Mutational study of a minibinder against a Larkinella DUF4177 domain-containing protein

Target sequence, from the Larkinella DUF4177 domain-containing protein: MMKILSTLFFLFVLTTNATAQLMVNRVDVNSLDVQYCQLVGEYRTWGTKAKVYIDYGQANFQRAAYWELRGIDSLGNYTKRFNTVMQAVNYVEKTGWEVVSFQIMQAPRRSYNRFIYLMRKKQRP

Starting sequence of the 90-residue minibinder: NEDALRFKDQNPFLEEDVDELDKGLKGAKADPKGASKDSIYDLEDGIEKQRQIAADMAANPNATEESKRFNADLGTRLQRIKGEADALLQ

Backbone model:
Amino acid sequence: MMKILSTLFFLFVLTTNATAQLMVNRVDVNSLDVQYCQLVGEYRTWGTKAKVYIDYGQANFQRAAYWELRGIDSLGNYTKRFNTVMQAVNYVEKTGWEVVSFQIMQAPRRSYNRFIYLMRKKQRP
Amino acid sequence: NEDALRFKDQNPFLEEDVDELDKGLKGAKADPKGASKDSIYDLEDGIEKQRQIAADMAANPNATEESKRFNADLGTRLQRIKGEADALLQ
């Protein structure tokens, strides 16, 4: 009985972690040995939804389009864009990350702002 | 898995963004008095960034020939669209 309960508890912990993925460009960021990432959101005048990127320290983040975060649609595909940057922040929070700081950046000749959230991996209970 | 993503020709979001840019450009051409210069600059910036990604993927030595041709054709379309956006800034 005790061995069965310990096995079930261990399996429950494993399955809980397996459902908390943060998928970016086919990489599960939650499987990486990183403690921080940046969520970078922007609203473009030619789009109707937020564009949200994840910087976990990858070498080629300057090609930000490769690292756009998308939600899961009703069919289970990673094709859903977020309506707002905060919708994406809440999504990432549910995958095991918490906001540490926030800033807004605008380049002098940019017609849009970037909303930058520093995220930290939550401690496991 | 990171190495696999670097050498794959998949860009699941590129064509969606190109369609949004094309639609935005068509809207600006249909109502040029309603299109601000800032919105046209943003269109041009978006087109140029996507053109650069298509060019990167077209030149990827690990991509299939079909993928290289697809991205080269997309890059040509983006180059034309960029020229149309630049003309609106005149």

The site consisted mostly of target loops, with many basic side chains around W46. On binder helix 1, E16, D17 and E20 formed salt bridges among target K51, R70 and R81, while F13 lay against target E68 and R70. On helix 2, D42 engaged the target's R44–W46 loop. Nothing here was made or tested in a laboratory; all structures and binding effects are predictions. Each design was compared with the parent sequence, meaning the best one up to that point.

1. L21F with G34L ranked far lower than the starting sequence. Binder L21, on helix 1, had rested against target W46, while G34 sat in a loop with no lasting target contact. The variant could not be placed reliably on the target, so the effects of the larger ring and the less flexible loop residue could not be separated.

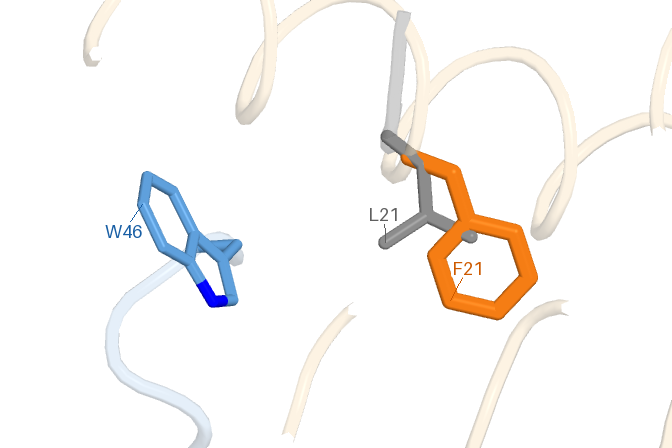
L21F near target W46, with the old side chain in gray, the new one in orange and the target in blue. Dashes in these pictures mark polar contacts in a single prediction; the description keeps to bonds found in a majority of the models.

2. Pairing L21F with F70L was also predicted to diminish binding sharply. Binder F70, on helix 3, lay outside the interface, so shrinking it may have affected the binder's own packing. No dependable complex emerged to show whether F21 kept the leucine's contact with target W46.

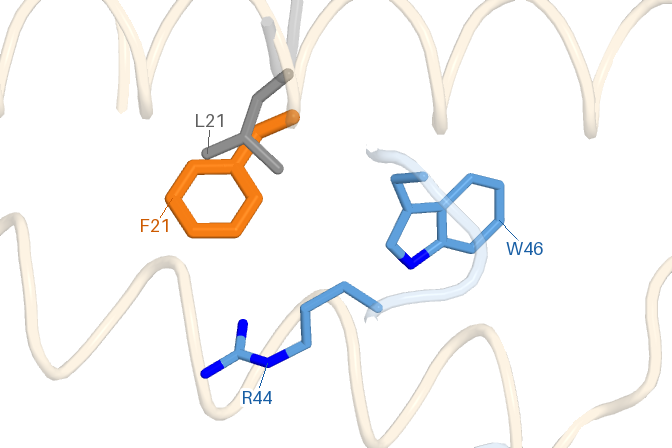
L21F with target R44 and W46.

3. With F13L and S39A, the modelled interaction became much weaker. Binder F13 had lain against target E68 and R70, but leucine held no contact there. On helix 2, A39 gave up serine's contact with target T45 and only grazed W46 and S111. The binder shifted, and its D42 traded bonds to target R44 and the T45 backbone for contacts with R110 and S111. A flat aromatic ring may suit the long arginine side chain better than leucine does, although S39A could also have contributed.

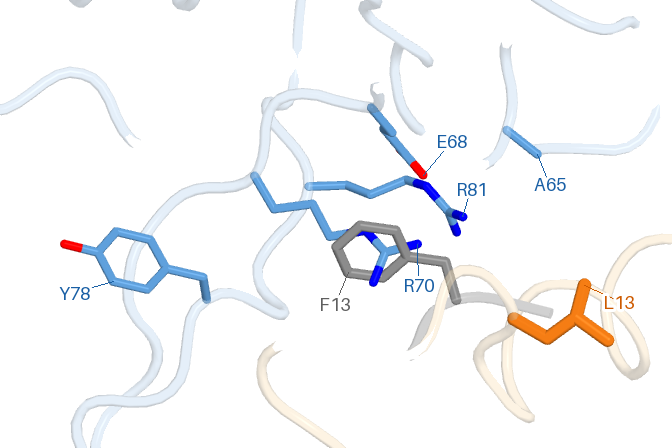
F13L among target A65, E68, R70, Y78 and R81.

4. The combination of R6K, L21F and A35I was expected to hurt binding badly. Of these binder positions, only 21 had been in steady contact with the target, at W46. The variant's placement was too uncertain to explain the loss. L21F had so far always come with other mutations, leaving its own effect unresolved.

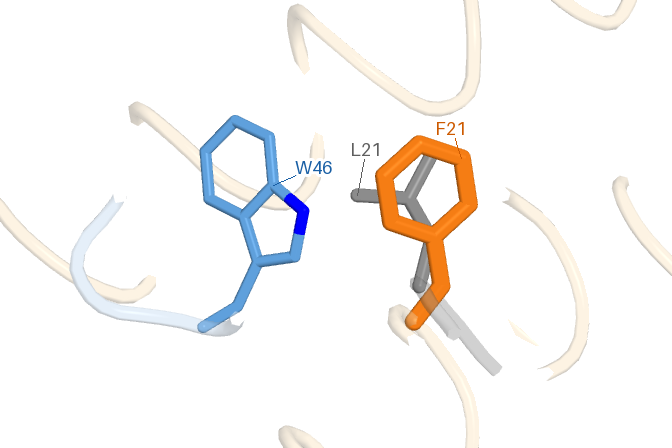
L21F beside target W46.

5. D17W and D45A together ranked far below the parent sequence. Binder D17 had formed salt bridges with target K51 and R81, despite the nearby negative charge of E68, and binder D45 had paired with target R44. No trustworthy pose resulted. Removing acids from both helices, or forcing a bulky indole into position 17, could plausibly have spoiled the fit to this basic surface.

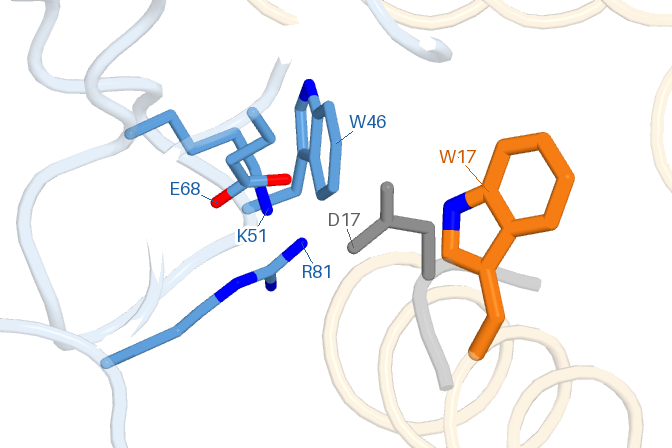
D17W, with the variant laid onto the earlier design's pose, near target W46, K51, E68 and R81.

6. E16D plus E20K made the modelled interaction far weaker. Binder E16 had paired with target R70 and R81, and E20 had paired with K51 and R81 while touching W46. Neither replacement kept a stable contact, and the binder moved, separating its D17 from target K51. Aspartate was perhaps too short at position 16, while lysine at 20 brought positive charge to an already positive patch.

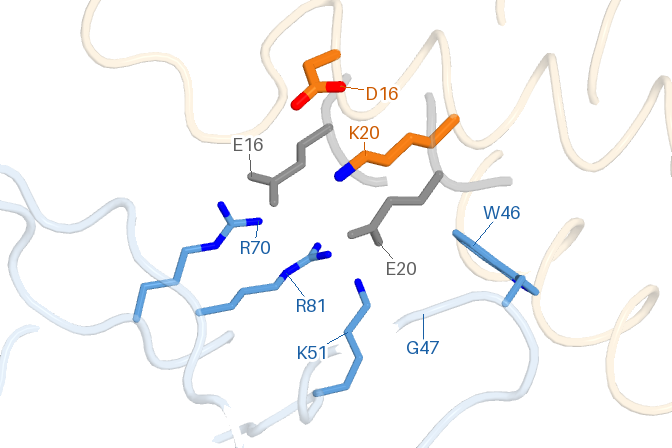
E20K and E16D with target W46, G47, K51, R70 and R81.

7. E16Q with S39A was predicted to diminish binding greatly. Binder Q16 hydrogen-bonded to target R70, but its neutral amide could not reproduce glutamate's salt bridges to R70 and R81. A39, lacking the serine hydroxyl, merely brushed target T45 and S111. Added contacts from binder D42 to target Y112 and from binder I53 to target A65 did not compensate. The lost charge was a plausible cause, though S39A was shared with design 3.

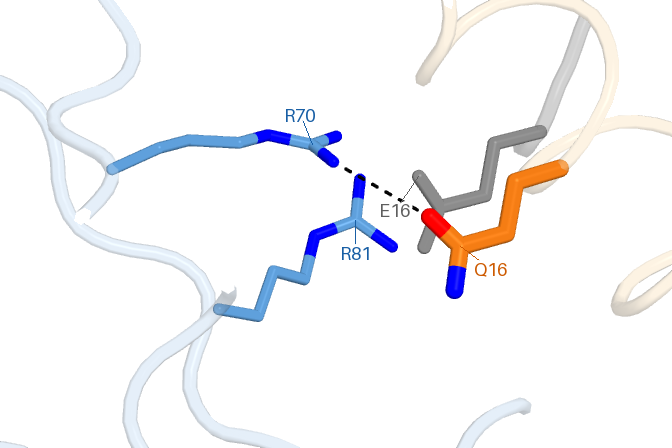
E16Q beside target R70 and R81.

8. D38T and D42E, both on helix 2, ranked much lower. Binder D38 had touched target S111. D42 had formed a salt bridge with target R44 and hydrogen bonds with T45, while its backbone bonded to W46. The variant had no reliable placement. Glutamate preserves the charge, so its extra length may have mismatched this loop, or the loss of the acid at 38 may have been responsible.

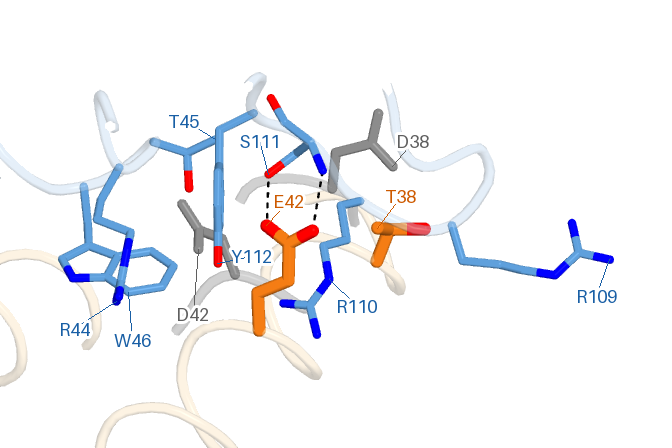
D42E and D38T with target R44–W46 and R109–Y112.

9. F13V, D42R and D45S were together expected to hurt severely. They removed the ring that had met target E68 and R70, along with the acids paired with target R44. The model settled on no convincing complex. Repulsion between binder R42 and the target's arginines was a reasonable suspicion, but it could not be separated from the other changes.

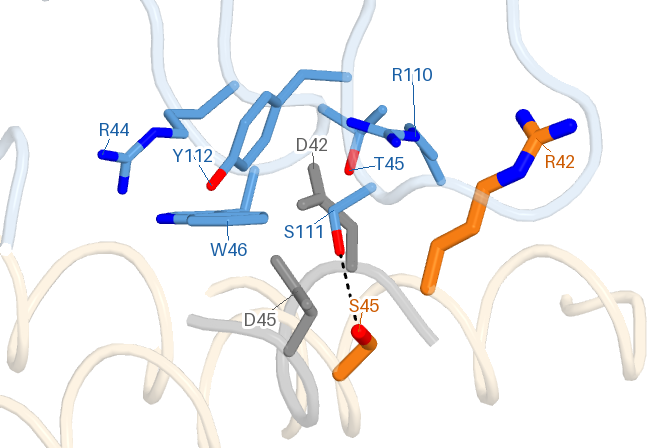
D42R and D45S with target R44–W46 and R110–Y112.

10. R6K, K49D and T76S were predicted to boost binding, and this design became the parent sequence. On helix 2, D49 lay against target A65, where lysine had made no lasting contact. Positions 6 and 76 stayed off the interface. The binder shifted, gaining hydrogen bonds from its D38 to target S111, while its D17 exchanged target K51 for R70. Binder F13 lost target E68, and E16 lost its salt bridge to R81. Replacing a base with an acid probably suited the positive site, although no mutation was tested alone.

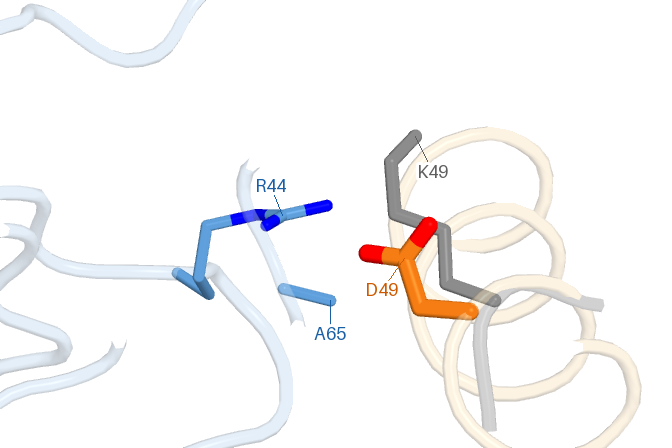
K49D near target R44 and A65, with the old binder laid onto the new pose.

11. Adding G34L and D86E made the modelled interaction stronger, and both were carried forward. Binder L34 formed a backbone hydrogen bond to target W46 that glycine had not, while position 86 on helix 3 remained out of contact. As the pose changed, binder E16 paired with target R70 and lay against R81, and binder E20 and L21 drew back from W46. Because the new bond used the backbone, leucine may have acted by shaping the loop. G34L had also appeared in design 1, suggesting that the accompanying sequence mattered.

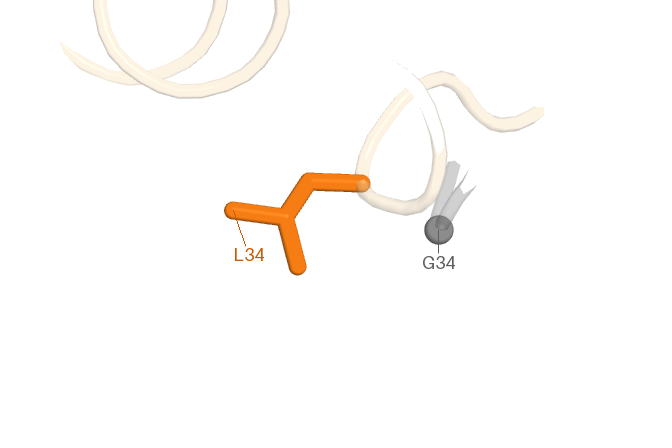
G34L, with the old binder laid onto the new pose.

12. D38G, D42V and E48A ranked far below the new parent sequence. Binder D38 had hydrogen-bonded to target T45 and S111, which glycine scarcely reached. V42 still touched target R44 and Y112, but lacked aspartate's salt bridges to R44 and R110 and its hydrogen bond to Y112. A48 lost glutamate's pairing with target R63. Nonpolar contact apparently could not replace this polar network along helix 2.

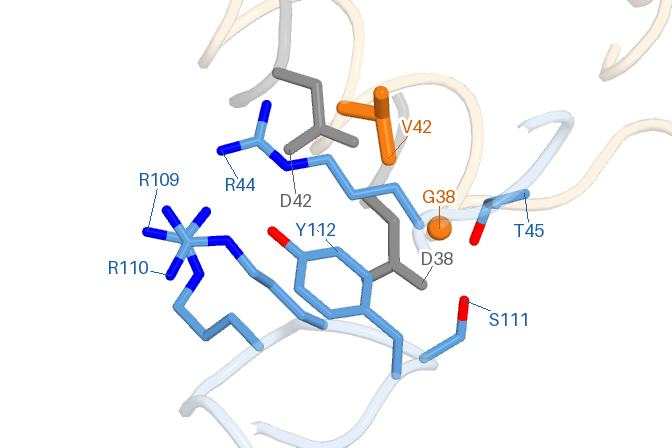
D42V and D38G with target R44, T45 and R109–Y112.

13. For Y41V with E44T, the prediction was a large loss of binding. On helix 2, Y41 had lain against target R109 and R110 and made a backbone hydrogen bond to R110, whereas E44 only skimmed R109. The variant's pose was unreliable. Losing the ring was one plausible cause; another was that valine and threonine, both branched near the backbone, tend to destabilize helices.

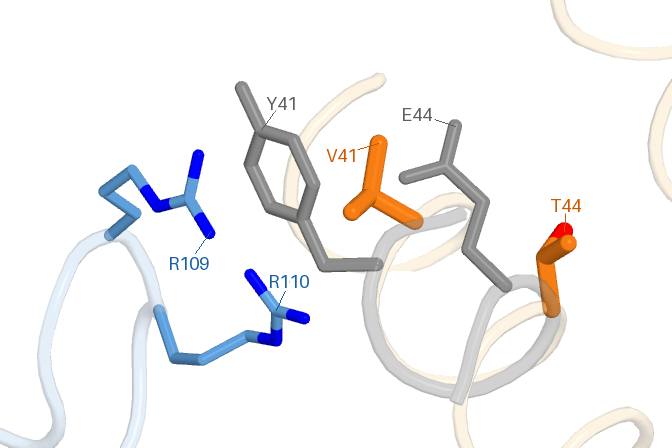
Y41V and E44T beside target R109 and R110.

14. G24D with Y41D left the modelled interaction much weaker. On helix 1, D24 made fuller contact with target W46 than glycine had, but D41 retained only a glancing contact with target R110. The binder shifted, and its D38 lost the hydrogen bond to target T45. Together with design 13, this suggested that tyrosine's broad surface served the R109–R110 loop better than a small side chain, even an acidic one.

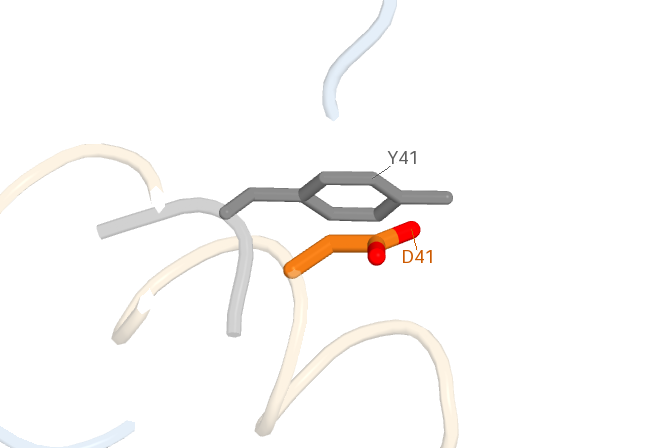
Y41D, with the old binder laid onto the new pose.

15. D17E, A35N and I53A were expected to hurt substantially. Binder E17 kept the salt bridges to target K51 and R81 and added R44, while N35 lost alanine's faint contact with W46. On helix 2, A53 made a backbone hydrogen bond to target Y66 in place of isoleucine's packing. In the shifted pose, binder E20 lost contact with target G47 and the T48 backbone. The added charge pairing was evidently insufficient to offset the other changes.

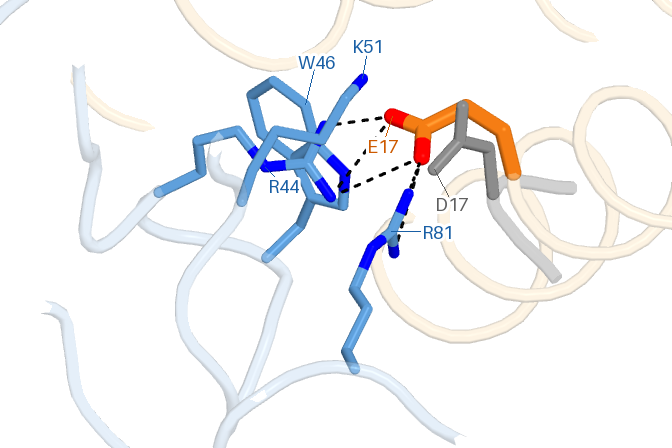
D17E with target R44, W46, K51 and R81.

16. A35S and D42F ranked far lower. Binder position 35 remained at the fringe of target W46. F42 lay against target R44, T45 and Y112, but could not supply aspartate's salt bridges or its hydrogen bond to Y112. Binder E16 and E20 also lost contacts. As with valine in design 12, a hydrophobic side chain seemed a poor substitute between target R44 and R110.

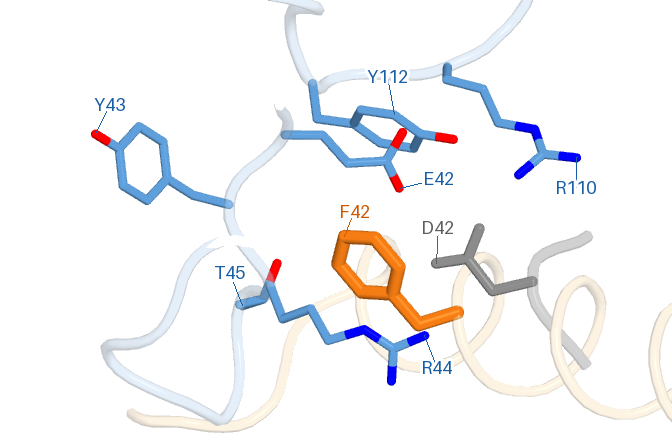
D42F among target E42, Y43, R44, T45, R110 and Y112.

17. P12D with L21F was predicted to boost binding, and the pair entered the parent sequence. Binder position 12 had no stable target contact before or after, and F21 only brushed target R44 and W46, much as leucine had brushed W46. The gains lay toward the start of helix 1, where L5 and K6 met target R26 and D9 met target Y78. Losses included the salt bridge from binder D42 to target R44. Direct contacts did not explain the improvement, but removing proline may have let helix 1 form more regularly. L21F, present in designs 1, 2 and 4, was at least tolerated in this setting.

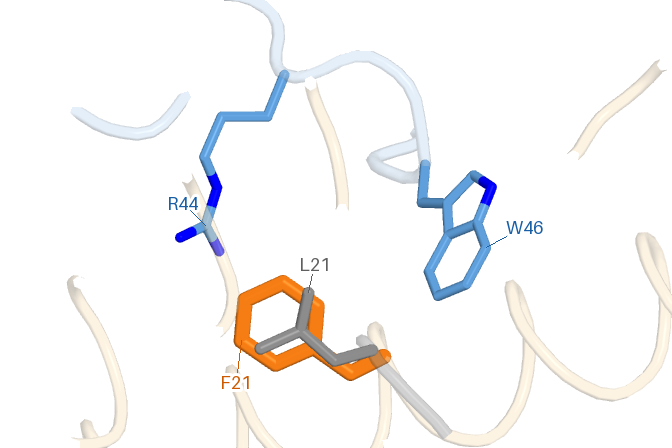
L21F near target R44 and W46.

18. K6F, Q10S and D17V left the ranking essentially unchanged, and the parent sequence was kept. Binder F6 retained contact with target R26 and added Y66, while S10 exchanged glutamine's contact with Y66 for a hydrogen bond to R70. V17 touched target R81, giving up salt bridges to R44, K51 and R81 but also removing a negative charge near E68. Binder D3 replaced D9 as the salt-bridge partner of target R26. Gains and losses may have cancelled, so the acid at 17 appeared replaceable in this combination.

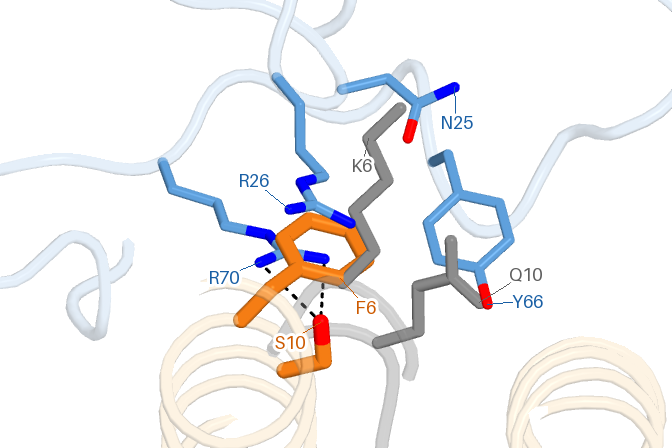
K6F and Q10S with target N25, R26, Y66 and R70.

Design 17 was the best overall, ranking far higher than the start and giving a confidently predicted interface. It carried R6K, P12D, L21F, G34L, K49D, T76S and D86E.

Final sequence: NEDALKFKDQNDFLEEDVDEFDKGLKGAKADPKLASKDSIYDLEDGIEDQRQIAADMAANPNATEESKRFNADLGSRLQRIKGEAEALLQ

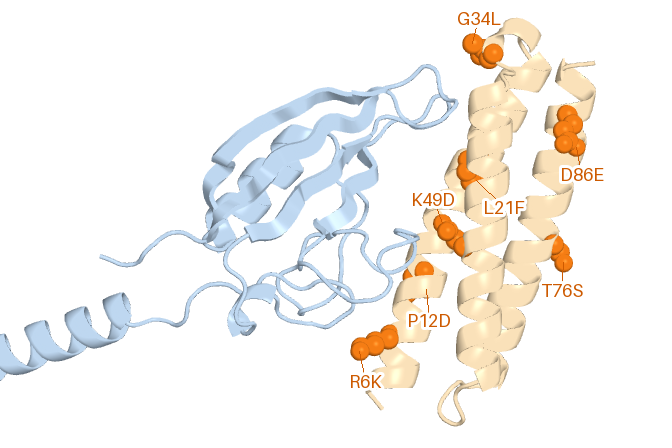
The final complex, with the target in pale blue, the binder in pale orange and the side chains that differ from the start as orange spheres.

The predictions favored an acidic face across binder helices 1 and 2, although every design changed several residues, so preferences at single positions remained inferences. On helix 1, they favored glutamates at 16 and 20, reaching target R70, R44 and R81. On helix 2, they favored aspartate at 38 for hydrogen bonds to target T45 and S111, and at 42 for R110 and Y112, with binder D45 also pairing with R110 and D49 lying against target A65.

Aromatic rings were preferred at binder F13, against target R70 and Y78, and at Y41, against target R109 and R110. Target W46 was held by packing from binder L25 and A28 and by hydrogen bonds from S39 and the L34 backbone. The best design also lacked proline at 12 and reached target R26 through L5, K6 and D9. The predictions argued against designs with positive charge at 20 or 42, a longer or hydrophobic residue at 42, a shortened or neutralized acid at 16, loss of the acid at 38, alanine at 39, or smaller side chains replacing the rings at 13 and 41.